The target is a LexA family protein from Desulfobulbus, possibly a single domain of it, with the sequence: MQPPTARDIEIIGRPEASAGVAVALAVASVSAGFPSPAEDYIEQALDLNDLLITNPPATFFVRVTGTSMIEAGIHPDDILAVDRSREARHGDIVIAIVNGELTVKELATTPVLRLIPRNSAYEPIVLREHDDFEIIGKVTGLVRRFR

The starting binder is an antibody Fv with the sequence: VH: QVQLPESGPRLVKPSETLSLTCSVSGESINAQFVYWTWIRQHPGKGLEWIGNIQYDGDTNYSPSLKTRLTISIDTSKNQFYLRLNSATAADTAVYYCARGGYSGKKSSEGTNGLSVWGQGTTVTVSS VL: DIVMTQSPLSLPVTPGEPASISCRSSQSLVDEYGVTILDWYLQKPGQSPQLLIYLLSDRLSGVPDRFSGSGSGTYFTLKISRVEAEDVGVYYCMQGLQLPKTFGQGTKVEIK

The site comprises a loop at E87 to R89 and the strands and loops spanning L107 to R118 and V126 to I135. The heavy chain covers a hydrophobic patch formed by L107, L113, L127, F133 and I135, while the light chain meets V112 and the charged R114, R128 and E129. Heavy and light chain residues carry the prefixes H: and L:, target residues carry none, and numbering is sequential along each chain. All structures and effects on binding are model predictions, plausible but unmeasured. Each variant is compared with its parent, the best design up to that point.

The first variant, H:Q32E with H:Y102N, is computed to be unfavorable. In CDR-H1, H:Q32 lies against E87 and hydrogen bonds to the A88 backbone, whereas glutamate brings a like charge near E87. In CDR-H3, asparagine keeps the tyrosine's contact with L113 but loses L127, F133 and the bond to the D131 backbone. Repulsion and lost packing could both contribute.

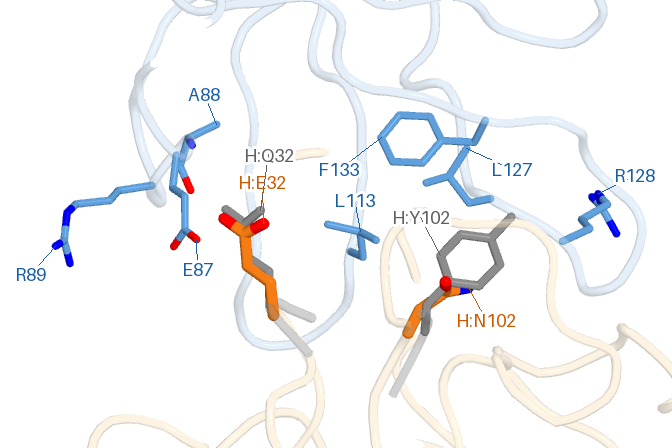
H:Y102N and H:Q32E near E87, A88, L113, L127 and F133, with old side chains in gray, new ones in orange and target residues in blue. Throughout, dashed lines are the polar contacts of just the one model drawn; only those that persist from model to model count as bonds in the text.

Combining L:Y33H with L:G96S is computed to be neutral, and the parent is retained. Histidine in CDR-L1 still rests on I116 and P124, though no longer on R114. In CDR-L3, serine only grazes P111, as glycine does.

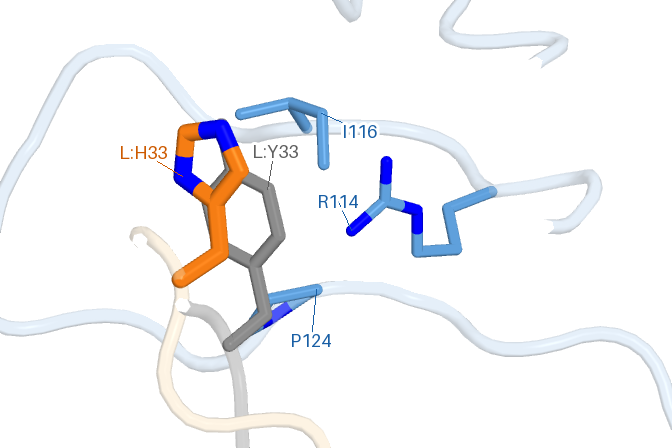
L:Y33H beside R114, I116 and P124.

The calculation disfavors H:Y35F with L:L60Q. Without its hydroxyl, the CDR-H1 ring lies against T110 and cannot bond to the T109 backbone. Glutamine in CDR-L2 largely gives up the leucine's contact with E129, and neighboring L:S61 loses its hydrogen bond to H130. Either substitution may be responsible.

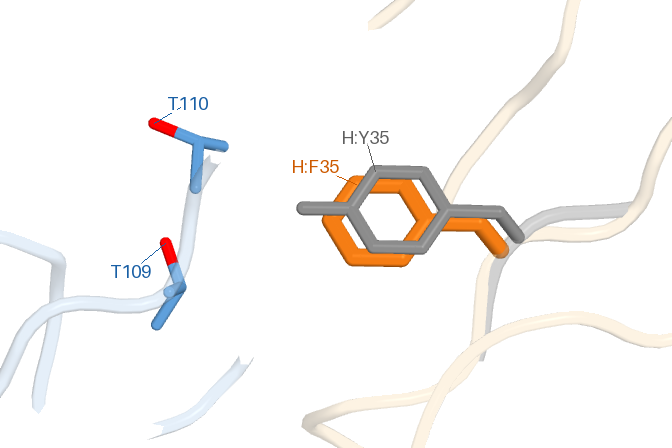
H:Y35F with T109 and T110.

The adjacent CDR-H3 substitutions H:G104W and H:K105I are computed to be unfavorable. Both original residues merely brush F133. Tryptophan settles against F133 and I135, while isoleucine makes no lasting contact. H:F33 meanwhile loses F133, suggesting that the new ring competes for an already occupied surface.

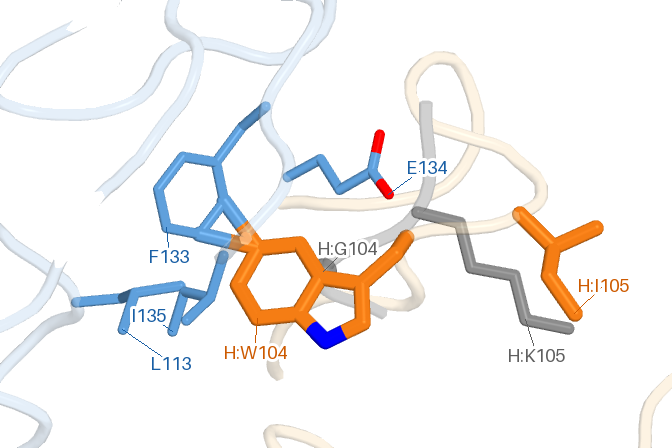
H:G104W and H:K105I near L113, F133, E134 and I135.

A variant carrying H:Y35W, L:Y33F and L:S61N is disfavored by the calculation. Tryptophan forfeits the bond to the T109 backbone, and phenylalanine keeps I116 and P124 but not R114. Asparagine retains the main-chain bond to E129 and touches H130, without reproducing the serine's side-chain bonds to either. Packing of H:T111 against E129 and L:D58 against R128 also disappears, so no single cause stands out.

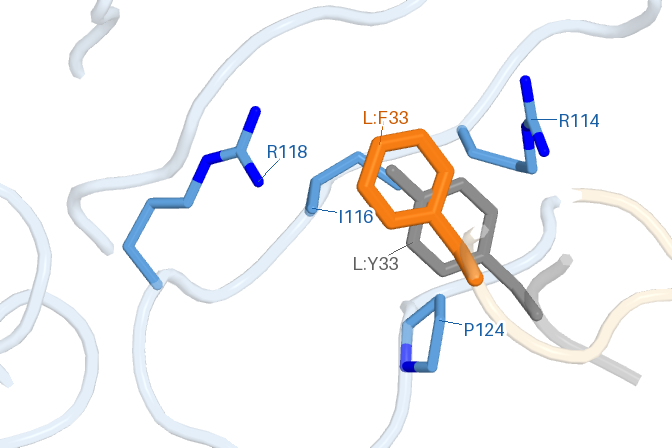
L:Y33F among R114, I116, R118 and P124.

Pairing H:Q32H with H:N112L is computed to be unfavorable. Histidine stays against E87 but drops the bond to the A88 backbone. In CDR-H3, leucine preserves contact with V112 but has no amide to bond to the backbone of L113 and L127. Since packing survives at both positions, the missing hydrogen bonds are the likely cost.

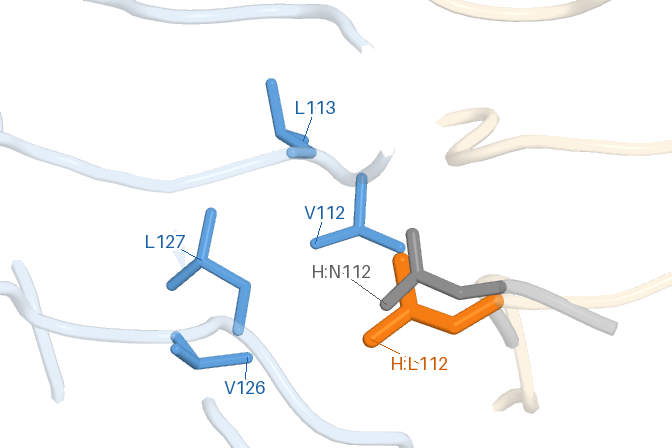
H:N112L beside V112, L113, V126 and L127.

The calculation favors H:E109K with H:N112Q, and this variant becomes the parent. Glutamine keeps the asparagine's contact with V112 and its bonds to the L113 and L127 backbone, and, being one methylene longer, also packs against L113. Neither H:E109 nor H:K109 steadily touches the target, so glutamine offers the more visible explanation, although the substitutions are not separated. Elsewhere, H:G104 gains a main-chain hydrogen bond with I135, while H:K106 leaves D132 and L:S61 loses its bond to H130.

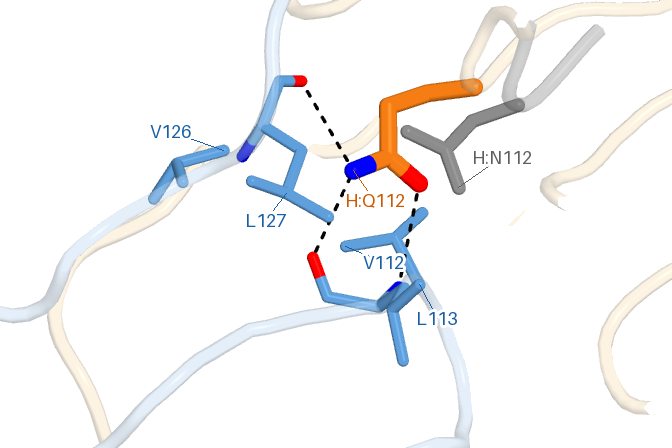
H:N112Q beside V112, L113, V126 and L127.

On this new parent, L:I37L with L:S61A is computed to be unfavorable. Leucine in CDR-L1 covers P111 and V112 just as isoleucine does. Alanine keeps the main-chain bond to E129 but lacks the hydroxyl that also engages it. That loss is a plausible cause, though a subtler misfit of leucine cannot be excluded.

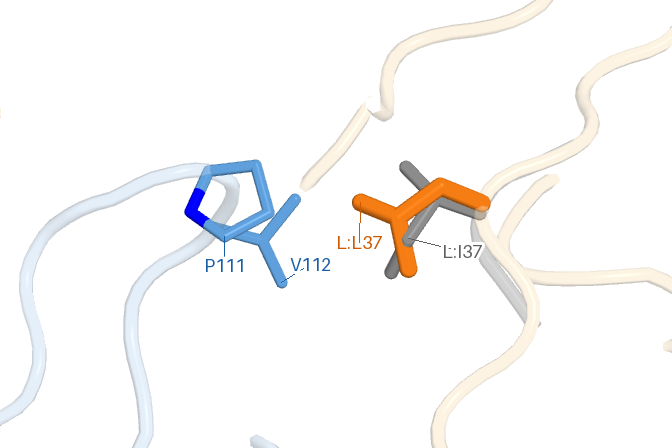
L:I37L with P111 and V112.

Together, L:I37A, L:Y54K and L:L60K are strongly disfavored by the calculation. Alanine falls short of P111 and V112, and L:K60 scarcely reaches E129. The framework residue L:Y54 lies against R128 and bonds to the E129 backbone, contacts that lysine exchanges for a salt bridge with E129. H:Y102, which in this parent bonds to the backbone of L127 and R128, loses those bonds, and H:G104 loses its bond to I135. Complementary charge apparently cannot offset such widespread disruption.

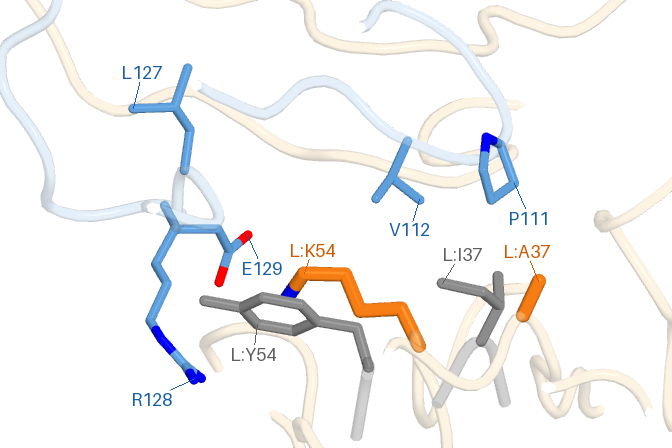
L:Y54K and L:I37A near P111, V112, R128 and E129.

The combination of H:Y102H and L:S61Y is computed to be unfavorable. Histidine keeps L127 but trades L113 for F133, and bonds to the backbone of D131 instead of L127 and R128. L:Y61 retains only the main-chain bond to E129. A salt bridge appears between H:K109 and D132, but the one between H:D56 and R89 is lost, as is the H:G104 bond to I135.

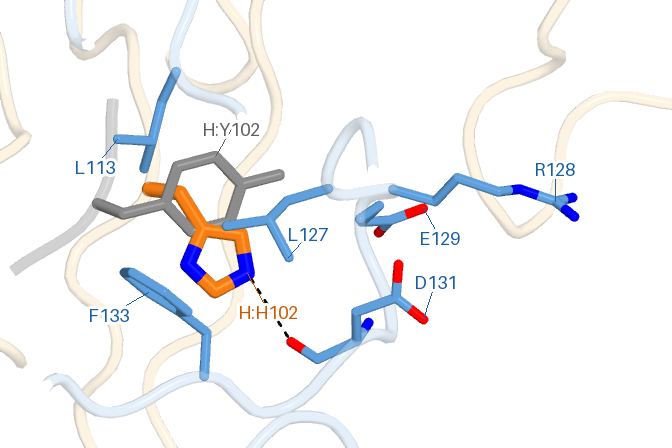
H:Y102H among L113, L127, R128, D131 and F133.

The calculation disfavors H:Y102P with L:D58I. Proline touches only L113, giving up L127 and the tyrosine's hydrogen bonds, and may also reshape CDR-H3. Isoleucine in CDR-L2 still lies against R128 but cannot pair with its charge. Further away, H:Y55 stops packing against E87, and the links from H:D56 to R89 and H:G104 to I135 break.

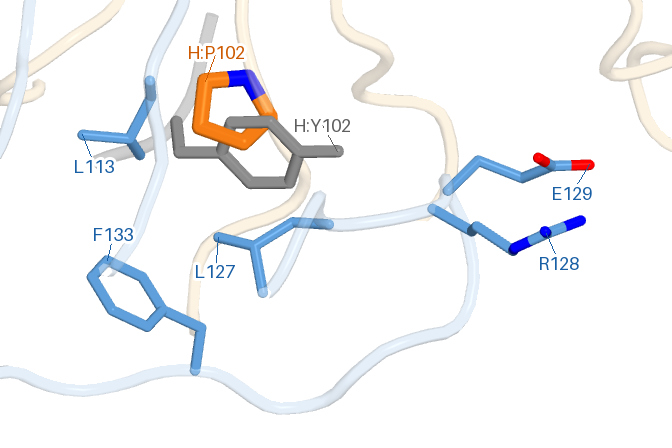
H:Y102P with L113, L127, R128 and F133.

Introducing H:F33K, H:K106Y and L:L60K is computed to be strongly unfavorable. H:F33 in CDR-H1 sits among L107, T109, L113, F133 and I135, of which lysine keeps only L113 and I135. The other substitutions loosen the contacts of H:K106 with E134 and L:L60 with E129. H:Y102 gains F133 but loses its bond to L127, while H:G104 releases I135 and L:Y54 releases R128. A charge in the hydrophobic patch is probably costly, though its share is not isolated.

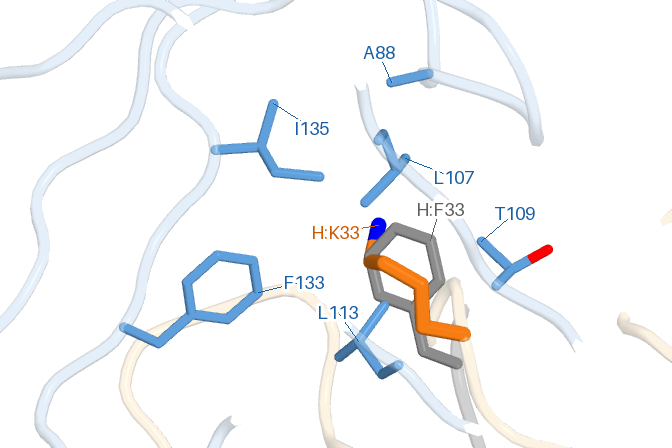
H:F33K among L107, T109, L113, F133 and I135.

The variant with H:F33I, H:Y102W and L:I37S is disfavored by the calculation. Isoleucine reaches the same residues as phenylalanine. Tryptophan adds packing against R128 and F133 but lacks the tyrosine's bonds to the target backbone, and serine leaves P111 and only skims V112. H:Y35 gains a bond to T109 and L:V35 a contact with V112, while H:Y55 loses its bond to E87. The broader aromatic contact seems insufficient to repay these losses.

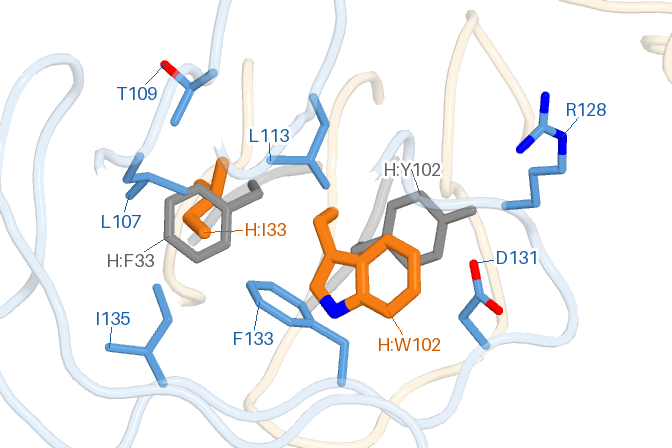
H:F33I and H:Y102W near L107, L113, R128, F133 and I135.

The calculation strongly disfavors H:Q112D with L:D31S. Aspartate retains only V112, losing the packing against L113 and the bonds to the L113 and L127 backbone, plausibly because a carboxylate cannot donate hydrogen bonds as an amide does. Serine in CDR-L1 abandons the salt bridge with R114. H:G104 also parts from I135, and L:L55 from V112.

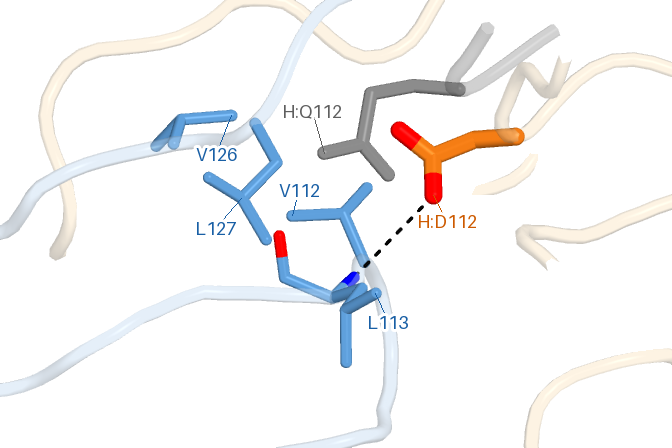
H:Q112D beside V112, L113, V126 and L127.

Taken together, H:Q32R, H:D56Y and H:G110D are computed to be unfavorable. Arginine forms a salt bridge with E87 at the expense of the bond to the A88 backbone. Tyrosine in CDR-H2 loses the salt bridge with R89 and finds no other partner, and H:D110, like the glycine it replaces, hardly meets the target. Packing of H:Y55 against E87 and L:L55 against V112 is lost, along with the H:G104 bond to I135.

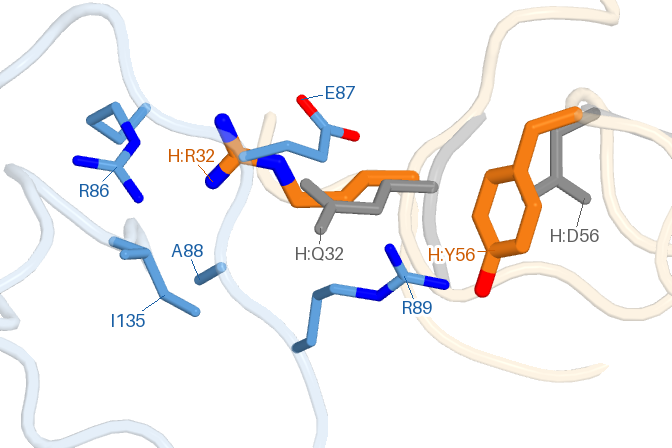
H:Q32R and H:D56Y near R86, E87, A88 and R89.

The combination of H:Y55H, H:D56N and H:G100I is computed to be favorable, and all three substitutions pass into the parent. Histidine in CDR-H2 preserves the tyrosine's packing and hydrogen bond with E87. Asparagine reduces the salt bridge with R89 to a glancing contact, neither H:G100 nor H:I100 in CDR-H3 steadily touches the target, and H:G104 loses its bond to I135. These contacts do not explain the gain.

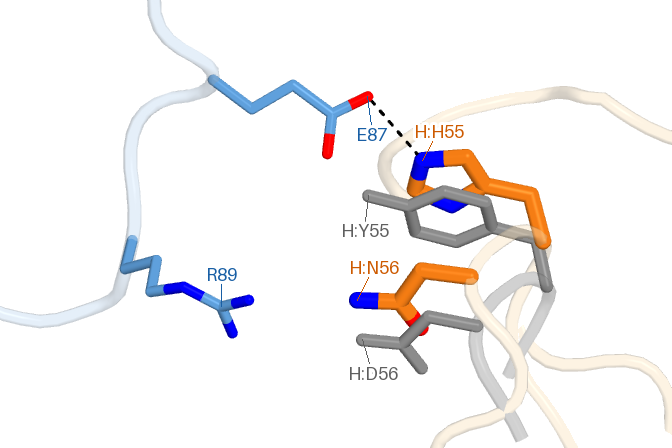
H:Y55H and H:D56N with E87 and R89.

Adding H:K106P and L:V35L is computed to make little difference, so the parent stands. Proline rests on E134, where lysine only brushes D132 to E134. Leucine in CDR-L1 packs against V126, where valine grazes R114 and V126, and L:L97 gains contact with P111. The extra peripheral packing brings no evident predicted benefit.

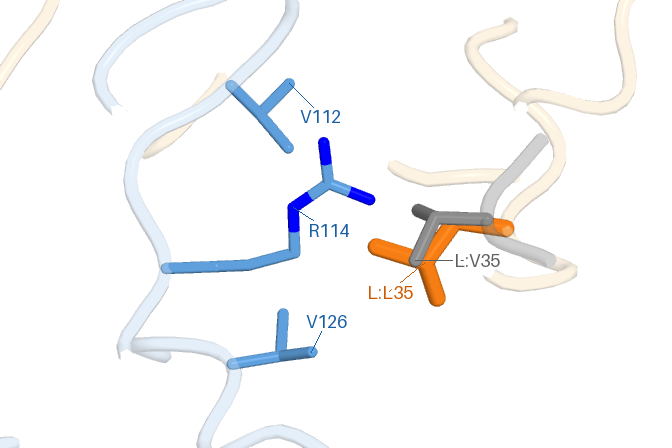
L:V35L near V112, R114 and V126.

The best design overall carries H:Y55H, H:D56N, H:G100I, H:E109K and H:N112Q, with an unchanged light chain. The calculation strongly favors it over the starting binder and predicts its interface with confidence. Its sequence is: VH: QVQLPESGPRLVKPSETLSLTCSVSGESINAQFVYWTWIRQHPGKGLEWIGNIQHNGDTNYSPSLKTRLTISIDTSKNQFYLRLNSATAADTAVYYCARIGYSGKKSSKGTQGLSVWGQGTTVTVSS VL: DIVMTQSPLSLPVTPGEPASISCRSSQSLVDEYGVTILDWYLQKPGQSPQLLIYLLSDRLSGVPDRFSGSGSGTYFTLKISRVEAEDVGVYYCMQGLQLPKTFGQGTKVEIK

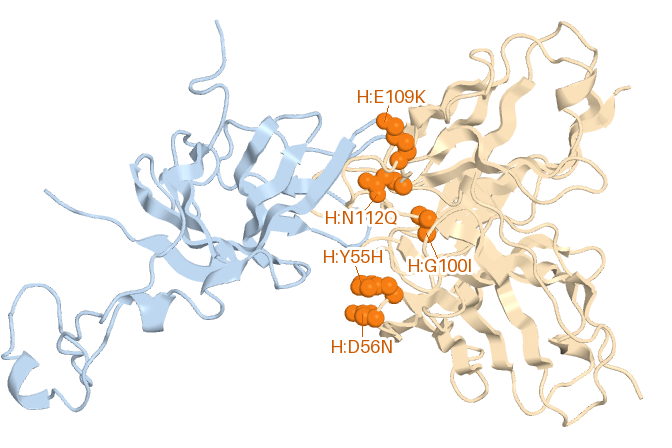
The final complex, with the target in pale blue, the binder in pale orange and side chains that differ from the start as orange spheres.

Against this target, the predictions favor a binder that covers the hydrophobic patch and hydrogen bonds to the backbone around it, although every variant combines substitutions and individual preferences remain inferences. The patch suits a nonpolar side chain such as H:F33, alongside H:Y102, whose ring packs while its hydroxyl can reach the backbone. Variants replacing that tyrosine with asparagine, histidine, proline or tryptophan are all disfavored. The backbone of L113 and L127 calls for an amide, with H:Q112 in the best design, rather than leucine or aspartate. H:Q32, H:Y35 and L:Y54, which can bond to the backbone of A88, T109 and E129 respectively, also appear worth keeping.

Around this core, the predictions favor aliphatic bulk at L:I37 against P111 and V112, L:L60 and the small hydroxyl of L:S61 at E129, and the acids L:D31 and L:D58 opposite R114 and R128. E87 accepts a hydrogen-bonding ring, either H:Y55 or H:H55. The charge of H:D56 appears dispensable, with H:D58 pairing with R89 in the final model, and L:Y33, L:V35, L:G96 and H:K106 tolerate some change. The calculations argue against placing charge in the hydrophobic patch, setting an acid beside E87, crowding F133 with a bulky replacement for H:G104, or trading hydrogen bonds to the target backbone for new salt bridges.